A binder for this site on a bacterial PBS lyase faced a mixed chemical problem. The surface combined exposed hydrophobic side chains, charges of both signs and glycine-rich backbone, so greasy patches had to be covered without stranding the polar groups beside them.

The target sequence was: MPKLFRDRTLPALCPFCRAEIPPPAEVEGGQWYDFAAGSCTCGAIFAHDPTARNGGAVFLQALLMAADGDMDRAMGLGEGVDYDVGYVQKYNSELHRLEPNSFGTLYFVRLRAAAGD

The starting design, a 72-residue minibinder, was: SNKLIKLFLKLLRVFFPFYRYMLRKRREAAAAAGGHPPPGELTEEEIEIFIDDAYNFLEYMRKILEYVRARA

A model of the two together, with the target as the first chain:
Amino acid sequence: MPKLFRDRTLPALCPFCRAEIPPPAEVEGGQWYDFAAGSCTCGAIFAHDPTARNGGAVFLQALLMAADGDMDRAMGLGEGVDYDVGYVQKYNSELHRLEPNSFGTLYFVRLRAAAGD
Amino acid sequence: SNKLIKLFLKLLRVFFPFYRYMLRKRREAAAAAGGHPPPGELTEEEIEIFIDDAYNFLEYMRKILEYVRARA
Repeated sequence: MPKLFRDRTLPALCPFCRAEIPPPAEVEGGQWYDFAAGSCTCGAIFAHDPTARNGGAVFLQALLMAADGDMDRAMGLGEGVDYDVGYVQKYNSELHRLEPNSFGTLYFVRLRAAAGD
Repeated sequence: SNKLIKLFLKLLRVFFPFYRYMLRKRREAAAAAGGHPPPGELTEEEIEIFIDDAYNFLEYMRKILEYVRARA
């Protein structure tokens, strides 16, 4: 009975460009980067909420990372004006795939083109 | 020179986009279960999850504010 678990999973894809994404990994360089994170080739930044109960904090981390750790810049951005939000539900971090019984969520932030320098 | 207070207020403004996003997640989860959008009331479990998430968000804000204060 060795094949039951693979039959019902889906790949983890970027919600913006549909490319395969790397597994989220621990992030260096900040005391407040508590959540595993990564980036998509399209420029979106994502972070992992393993519990379904940290979405706000995970989203804020992704936004801060998208702003290159610049807190003042991050706090000046407007959703739907300067960046778009996406997510991937049912994420199983051990498999790096979507599984119906998983509670994990990946939160994505993708900046729109900057207005200026 | 109330930089810390200004940062606190800006961090609070992040909550509104997240709140709208959570409502969208709730509707999508109901649809995936073969249902229709949930009624106007949240279940007890949904309320507990929402409160926990909000509480964890505030704790994350506190960590950021403390970090910024220590560097000022």

All structures and effects on binding came from computational prediction, and none was measured. The binder met the target through two helices. Each design was made by mutating the best binder so far, called the reference, and was compared with it.

## Design 1: Y21R and R26N

In the binder's first helix, Tyr21 lay against target Val85 and Tyr87, while Arg26 had no lasting contact. With Y21R and R26N, the predicted interaction was reinforced, and this design became the reference.

Arg21 formed a salt bridge with target Glu79, which binder Arg20 relinquished, and a hydrogen bond with target Tyr87. Asn26 hydrogen-bonded to target Gln89. Better polar pairing probably helped, although neither mutation could be credited alone.

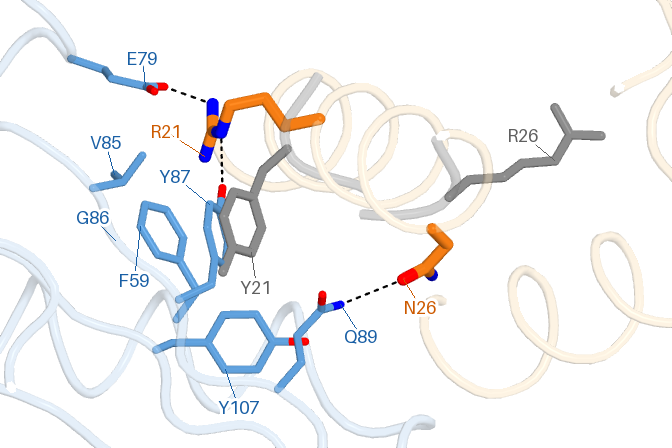
Y21R and R26N near target Glu79, Val85, Tyr87 and Gln89, with old side chains gray, new ones orange and target residues blue. In every panel, a dashed line is a polar contact in that particular model; the description keeps to bonds found in a majority of the models.

## Design 2: Y67F

Late in the second helix, binder Tyr67 rested on target Gln31 and Trp32 and hydrogen-bonded to Gln31. Y67F appeared highly detrimental to predicted binding.

No reliable bound arrangement emerged. A bulky ring stripped of its hydroxyl may have suited this partly polar edge poorly, which need not mean that the hydrogen bond itself was essential.

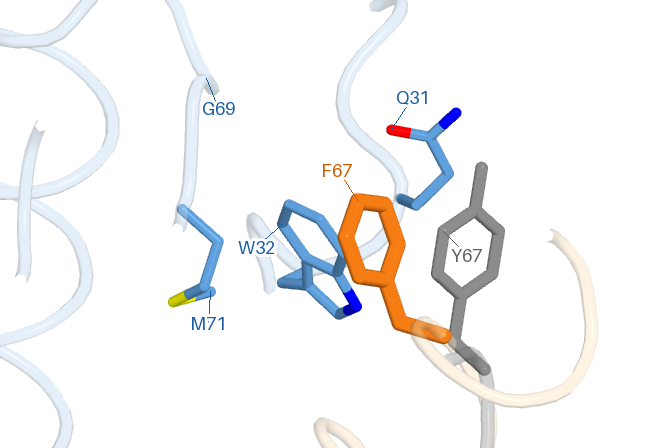
Y67F, overlaid on the reference pose, beside target Gln31 and Trp32.

## Design 3: R21W and D53S

Binder Arg21 paired with target Glu79, and Asp53, in the second helix, hydrogen-bonded to the backbone of target Gly55 and Gly56. In the R21W/D53S variant, the binder's modelled hold was much weaker.

Trp21 lay on target Tyr87 and Gln89, leaving Glu79 to binder Arg20, and Ser53 only grazed the target. Losing either the arginine's charge pair or the aspartate's backbone bonds could have been responsible.

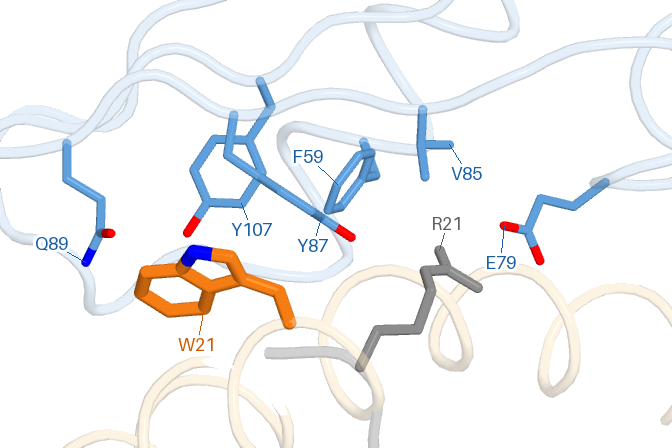
R21W near target Glu79, Tyr87 and Gln89.

## Design 4: M22I and D52Y

Binder Met22 contacted target Tyr87 and Tyr107, while Asp52 formed a salt bridge with target Arg53. Together, M22I and D52Y were expected to lower affinity.

Ile22 scarcely reached Tyr107, and Tyr52 lay against the arginine without an opposing charge. The shorter, branched side chain and the missing salt bridge were both plausible costs.

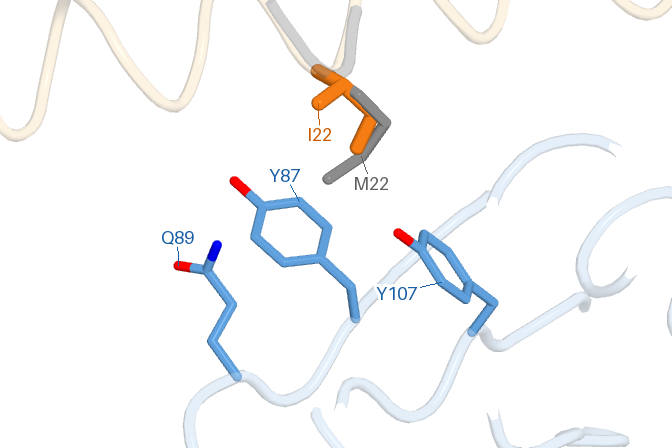
M22I near target Tyr87 and Tyr107.

## Design 5: K10H and E48S

Binder Lys10 leaned on target Met75, and Glu48 brushed target Arg53. The K10H and E48S changes seemed to hurt predicted binding considerably.

His10 still touched Met75, and Ser48 gained hydrogen bonding to Arg53. Removing a negative charge near that arginine may have mattered, but the contacts did not explain so large a decline.

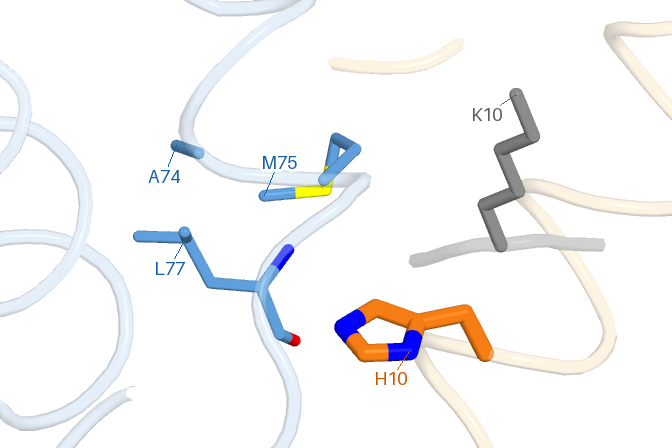
K10H beside target Met75.

## Design 6: K10A, L11M and Y67V

Binder Lys10 and Leu11 both touched target Met75, with Leu11 also reaching target Leu60, and Tyr67 sat on target Gln31 and Trp32. The K10A/L11M/Y67V variant was predicted to bind better and was kept as the reference.

All three replacements retained those packing partners, although the hydrogen bond to Gln31 disappeared, showing it to be dispensable here. Small alanine and flexible methionine may have fitted the hydrophobic patch more comfortably, and compact valine may have avoided phenylalanine's difficulty. Their contributions could not be separated.

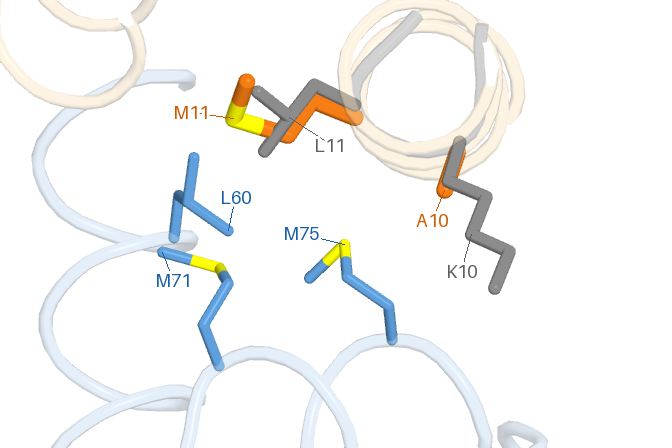
K10A and L11M against target Leu60, Met71 and Met75.

## Design 7: D53T

Binder Asp53 lay against target Arg53 and Asn54 while bonding to the backbone of target Gly55 and Gly56. Due to D53T alone, the predicted interaction was severely undermined.

The complex could not be modelled with confidence. These glycines begin a target helix, where exposed backbone NH groups favor a negatively charged acceptor. Neutral threonine, like serine earlier, probably could not cap the helix as aspartate did.

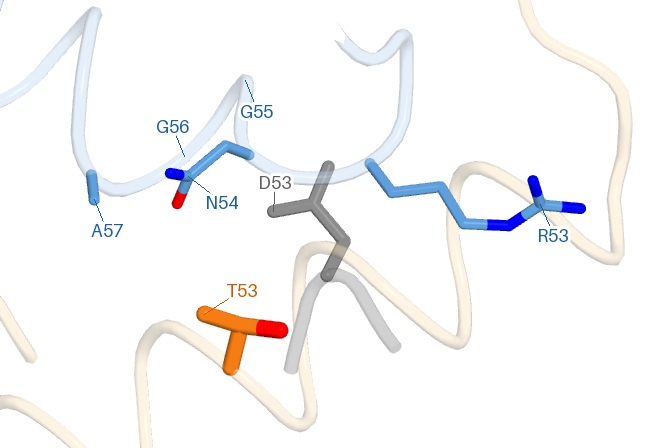
D53T, overlaid on the reference pose, near target Asn54, Gly55 and Gly56.

## Design 8: E48R and N56H

In this reference, binder Glu48 formed a salt bridge with target Arg53. Binder Asn56 hydrogen-bonded to that arginine's backbone and touched target Asn54. E48R with N56H appeared very damaging to computed binding.

No dependable pose was found. Arg48 would have brought like charges together, and histidine may not have reproduced the asparagine's bonding geometry; either could have sufficed.

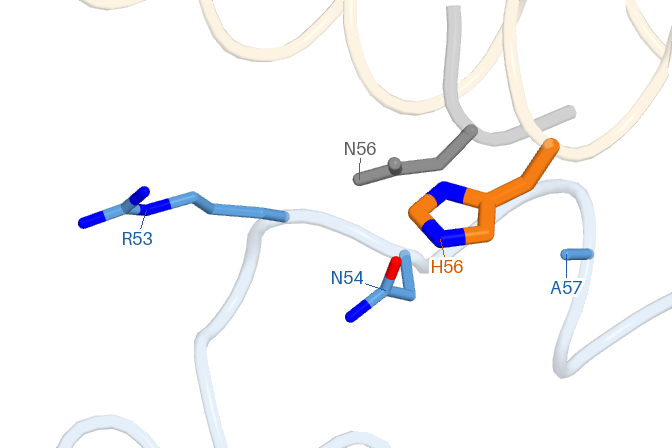
N56H near target Arg53 and Asn54.

## Design 9: I49Y

Binder Ile49 rested against target Arg53. In the I49Y variant, the modelled hold on the target was essentially unchanged, and the reference was retained.

Tyr49 only skimmed target Ala52 and Arg53, suggesting a peripheral position where a ring found room but little to grip.

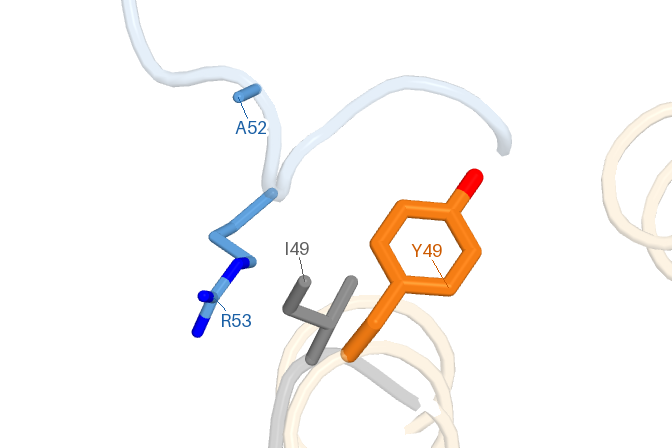
I49Y near target Ala52 and Arg53.

## Design 10: F57V and Y60W

Binder Phe57 covered target Gly56, Ala57 and Leu60. Binder Tyr60 nestled among target Trp32, Phe35, Ala57, Leu60 and Gln61, hydrogen-bonding to the Trp32 backbone. F57V and Y60W were expected to lower affinity sharply.

The prediction gave no trustworthy complex. Valine may have left a gap, while tryptophan lacked the hydroxyl and may have crowded the pocket.

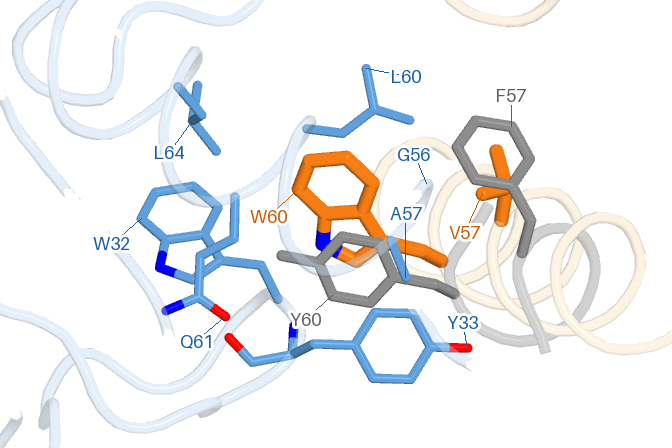
F57V and Y60W around target Trp32, Gly56, Ala57, Leu60 and Gln61.

## Design 11: R21Q and D52N

Binder Arg21 touched target Val85 and formed a salt bridge with target Glu79, while binder Asp52 formed another with target Arg53. The R21Q and D52N changes seemed to do great harm to predicted binding.

The binder's placement became uncertain. Both amides could still make hydrogen bonds, so the result suggested that charge mattered at one or both positions.

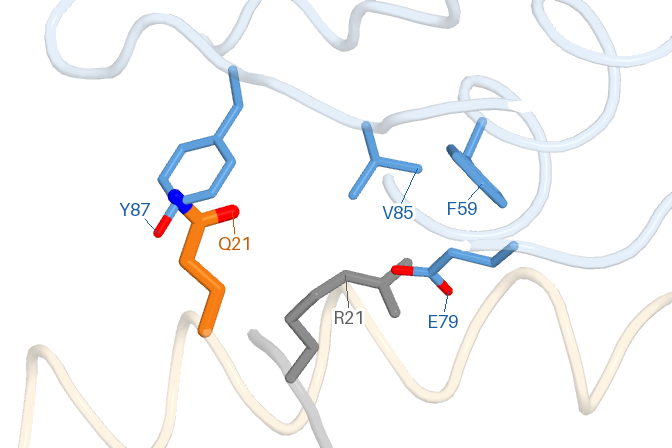
R21Q, overlaid on the reference pose, near target Glu79 and Val85.

## Design 12: A10K, R21W and I49V

Binder Ala10 touched target Met75, Arg21 engaged target Glu79 and Val85, and Ile49 met target Arg53. The A10K/R21W/I49V variant was predicted to bind far worse and was dropped.

It yielded no credible pose. Lysine had been accommodated at position 10 before and position 49 had tolerated tyrosine, so suspicion fell on the loss of Arg21, though this was not isolated.

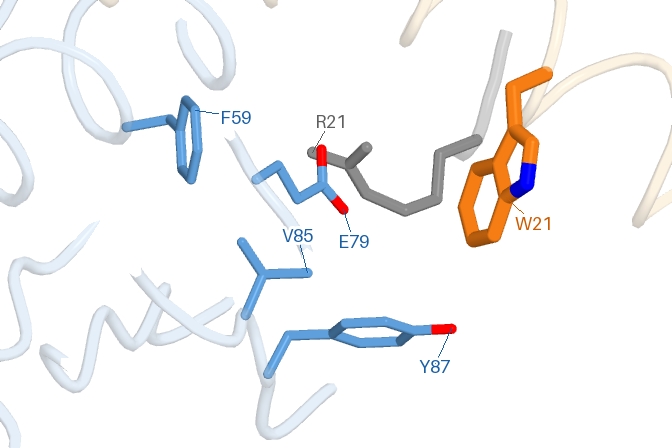
R21W, overlaid on the reference pose, near target Glu79, Val85 and Tyr87.

## Design 13: Y60L

Binder Tyr60 occupied the pocket between target Trp32 and Gln61, bonded to the Trp32 backbone. Due to Y60L, the computed interaction was weakened.

Leu60 of the binder kept contact with target Trp32, Ala57 and Leu60, but lost Phe35, Gln61 and the hydrogen bond. Hydrophobic bulk evidently supplied only part of what tyrosine's reach and hydroxyl had offered.

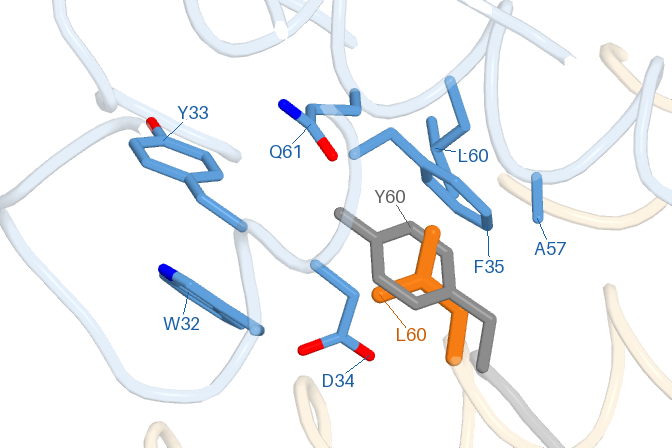
Y60L among target Trp32, Phe35, Ala57, Leu60 and Gln61.

## Design 14: F57L and R71G

Binder Phe57 lay across target Gly56, Ala57 and Leu60, whereas Arg71, near the C-terminus, hardly touched target Gln31 and Trp32. F57L with R71G appeared strongly unfavorable for predicted binding.

Leu57 kept Gly56 and Leu60 but lost Ala57, and Gly71 made no persistent contact. Binder Met11 also shifted from target Leu60 to Met71. A flat ring may have covered the glycine better, although Gly71 could also have frayed the binder's helix.

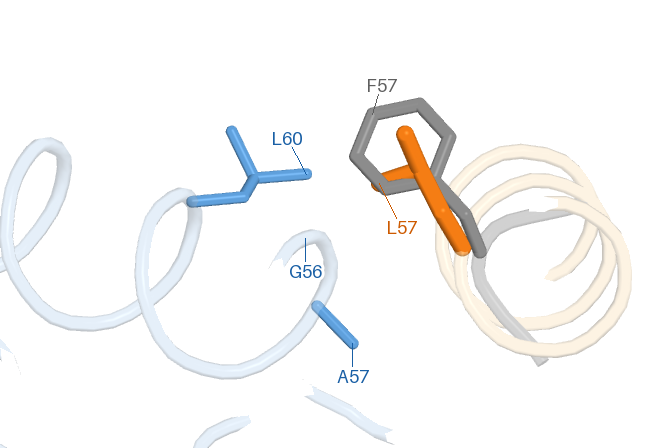
F57L against target Gly56, Ala57 and Leu60.

## Design 15: F15E and D52P

Binder Phe15 touched target Gly56, and Asp52 paired with target Arg53. In the F15E/D52P variant, the predicted hold was far weaker.

No convincing complex was obtained. Glutamate would have put a charge into a largely nonpolar region, while proline removed a salt bridge and probably distorted the second helix.

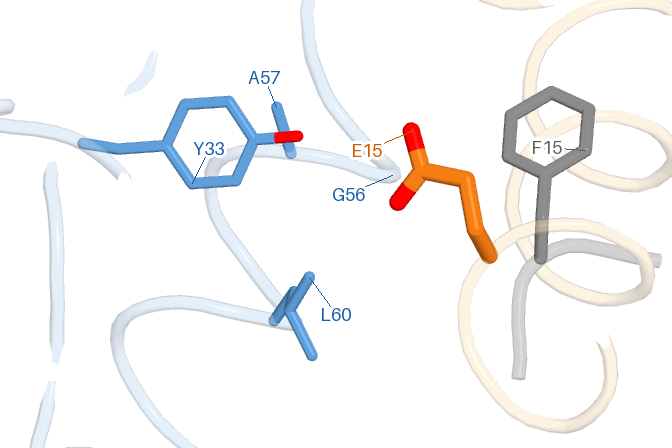
F15E near target Gly56 and Leu60.

## Design 16: V14L

In the first helix, binder Val14 contacted target Phe59 and Met75. V14L was expected to raise affinity, and this design became the reference.

Leu14 kept Met75 but no longer touched Phe59, while binder Ile64 gained contact with target Leu60. The contacts offered no clear explanation; leucine's greater preference for helices, or a subtle repacking, may have contributed.

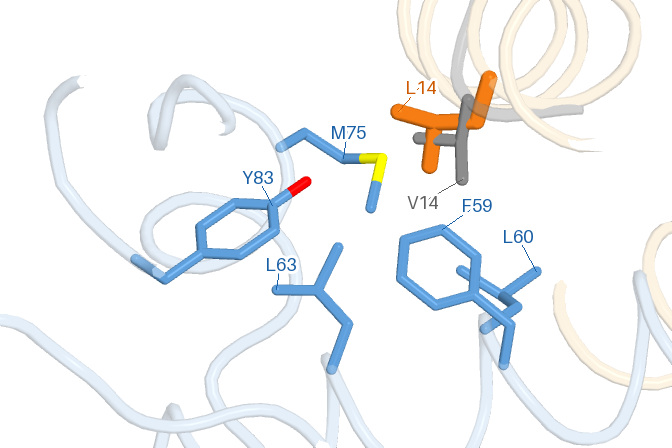
V14L near target Phe59, Leu60 and Met75.

## Design 17: D53E, E66D and V67F

Binder Asp53 bonded to the backbone of target Gly55 and Gly56, Glu66 had no regular partner, and Val67 touched target Gln31 and Trp32. The D53E, E66D and V67F changes seemed to hurt modelled binding badly, so the reference stood.

The pose was again unresolved. Glutamate kept the charge but may have overshot the helix end, and Phe67 had already fared poorly alone, so blame could not be assigned.

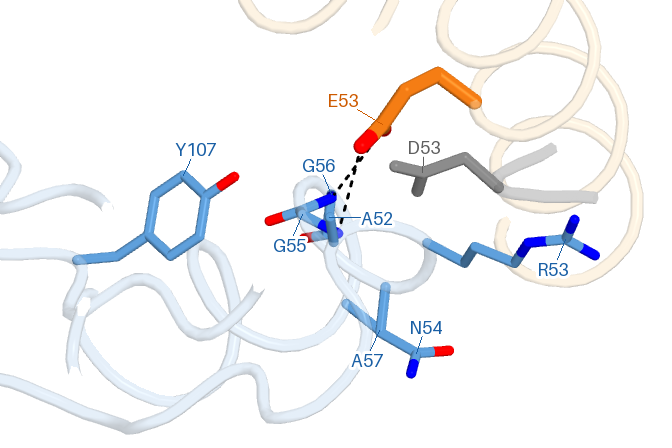
D53E near target Arg53, Asn54, Gly55 and Gly56.

## What the target asked of a binder

Design 16 was the best overall, carrying K10A, L11M, V14L, Y21R, R26N and Y67V. Its interface was confidently modelled, and its predicted binding was far better than that of the starting design.

Its sequence was: SNKLIKLFLAMLRLFFPFYRRMLRKNREAAAAAGGHPPPGELTEEEIEIFIDDAYNFLEYMRKILEVVRARA

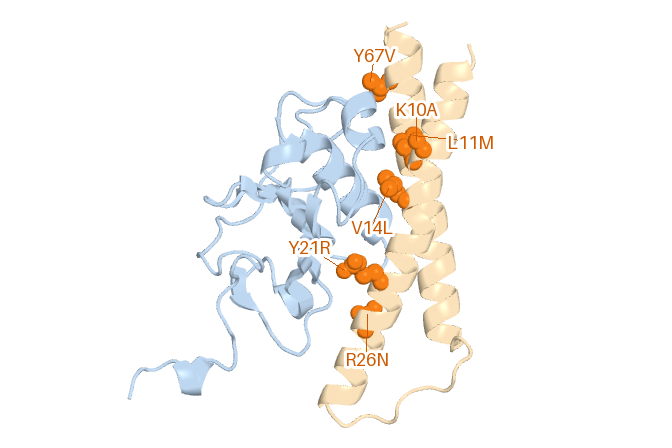
The final complex, with the target pale blue, the binder pale orange and side chains differing from the start shown as orange spheres.

The predictions favored precise polar anchors around a hydrophobic center. Single mutations gave the clearest support to binder Asp53, capping the target helix at Gly55 and Gly56, and to binder Tyr60, filling the pocket beside target Trp32 and bonding to its backbone. Combined mutations suggested keeping binder Arg21 opposite target Glu79, acidic residues at 48 and 52 and asparagine at 56 around target Arg53, and Asn26 beside target Gln89.

For packing, the favored binder placed Ala10, Met11 and Leu14 against target Met75, phenylalanines at 15, 18 and 57 over target Gly56, Met22 against target Tyr87 and Tyr107, and compact Val67 beside target Trp32. Of these, only Leu14 was shown to help on its own, and position 49 tolerated a ring without benefit.

The predictions argued against replacing Asp53, exchanging Tyr60 for leucine or placing phenylalanine at 67. Less directly, they discouraged neutralizing the salt bridges, shrinking Phe57, burying charge at 15 and putting proline or glycine into the second helix.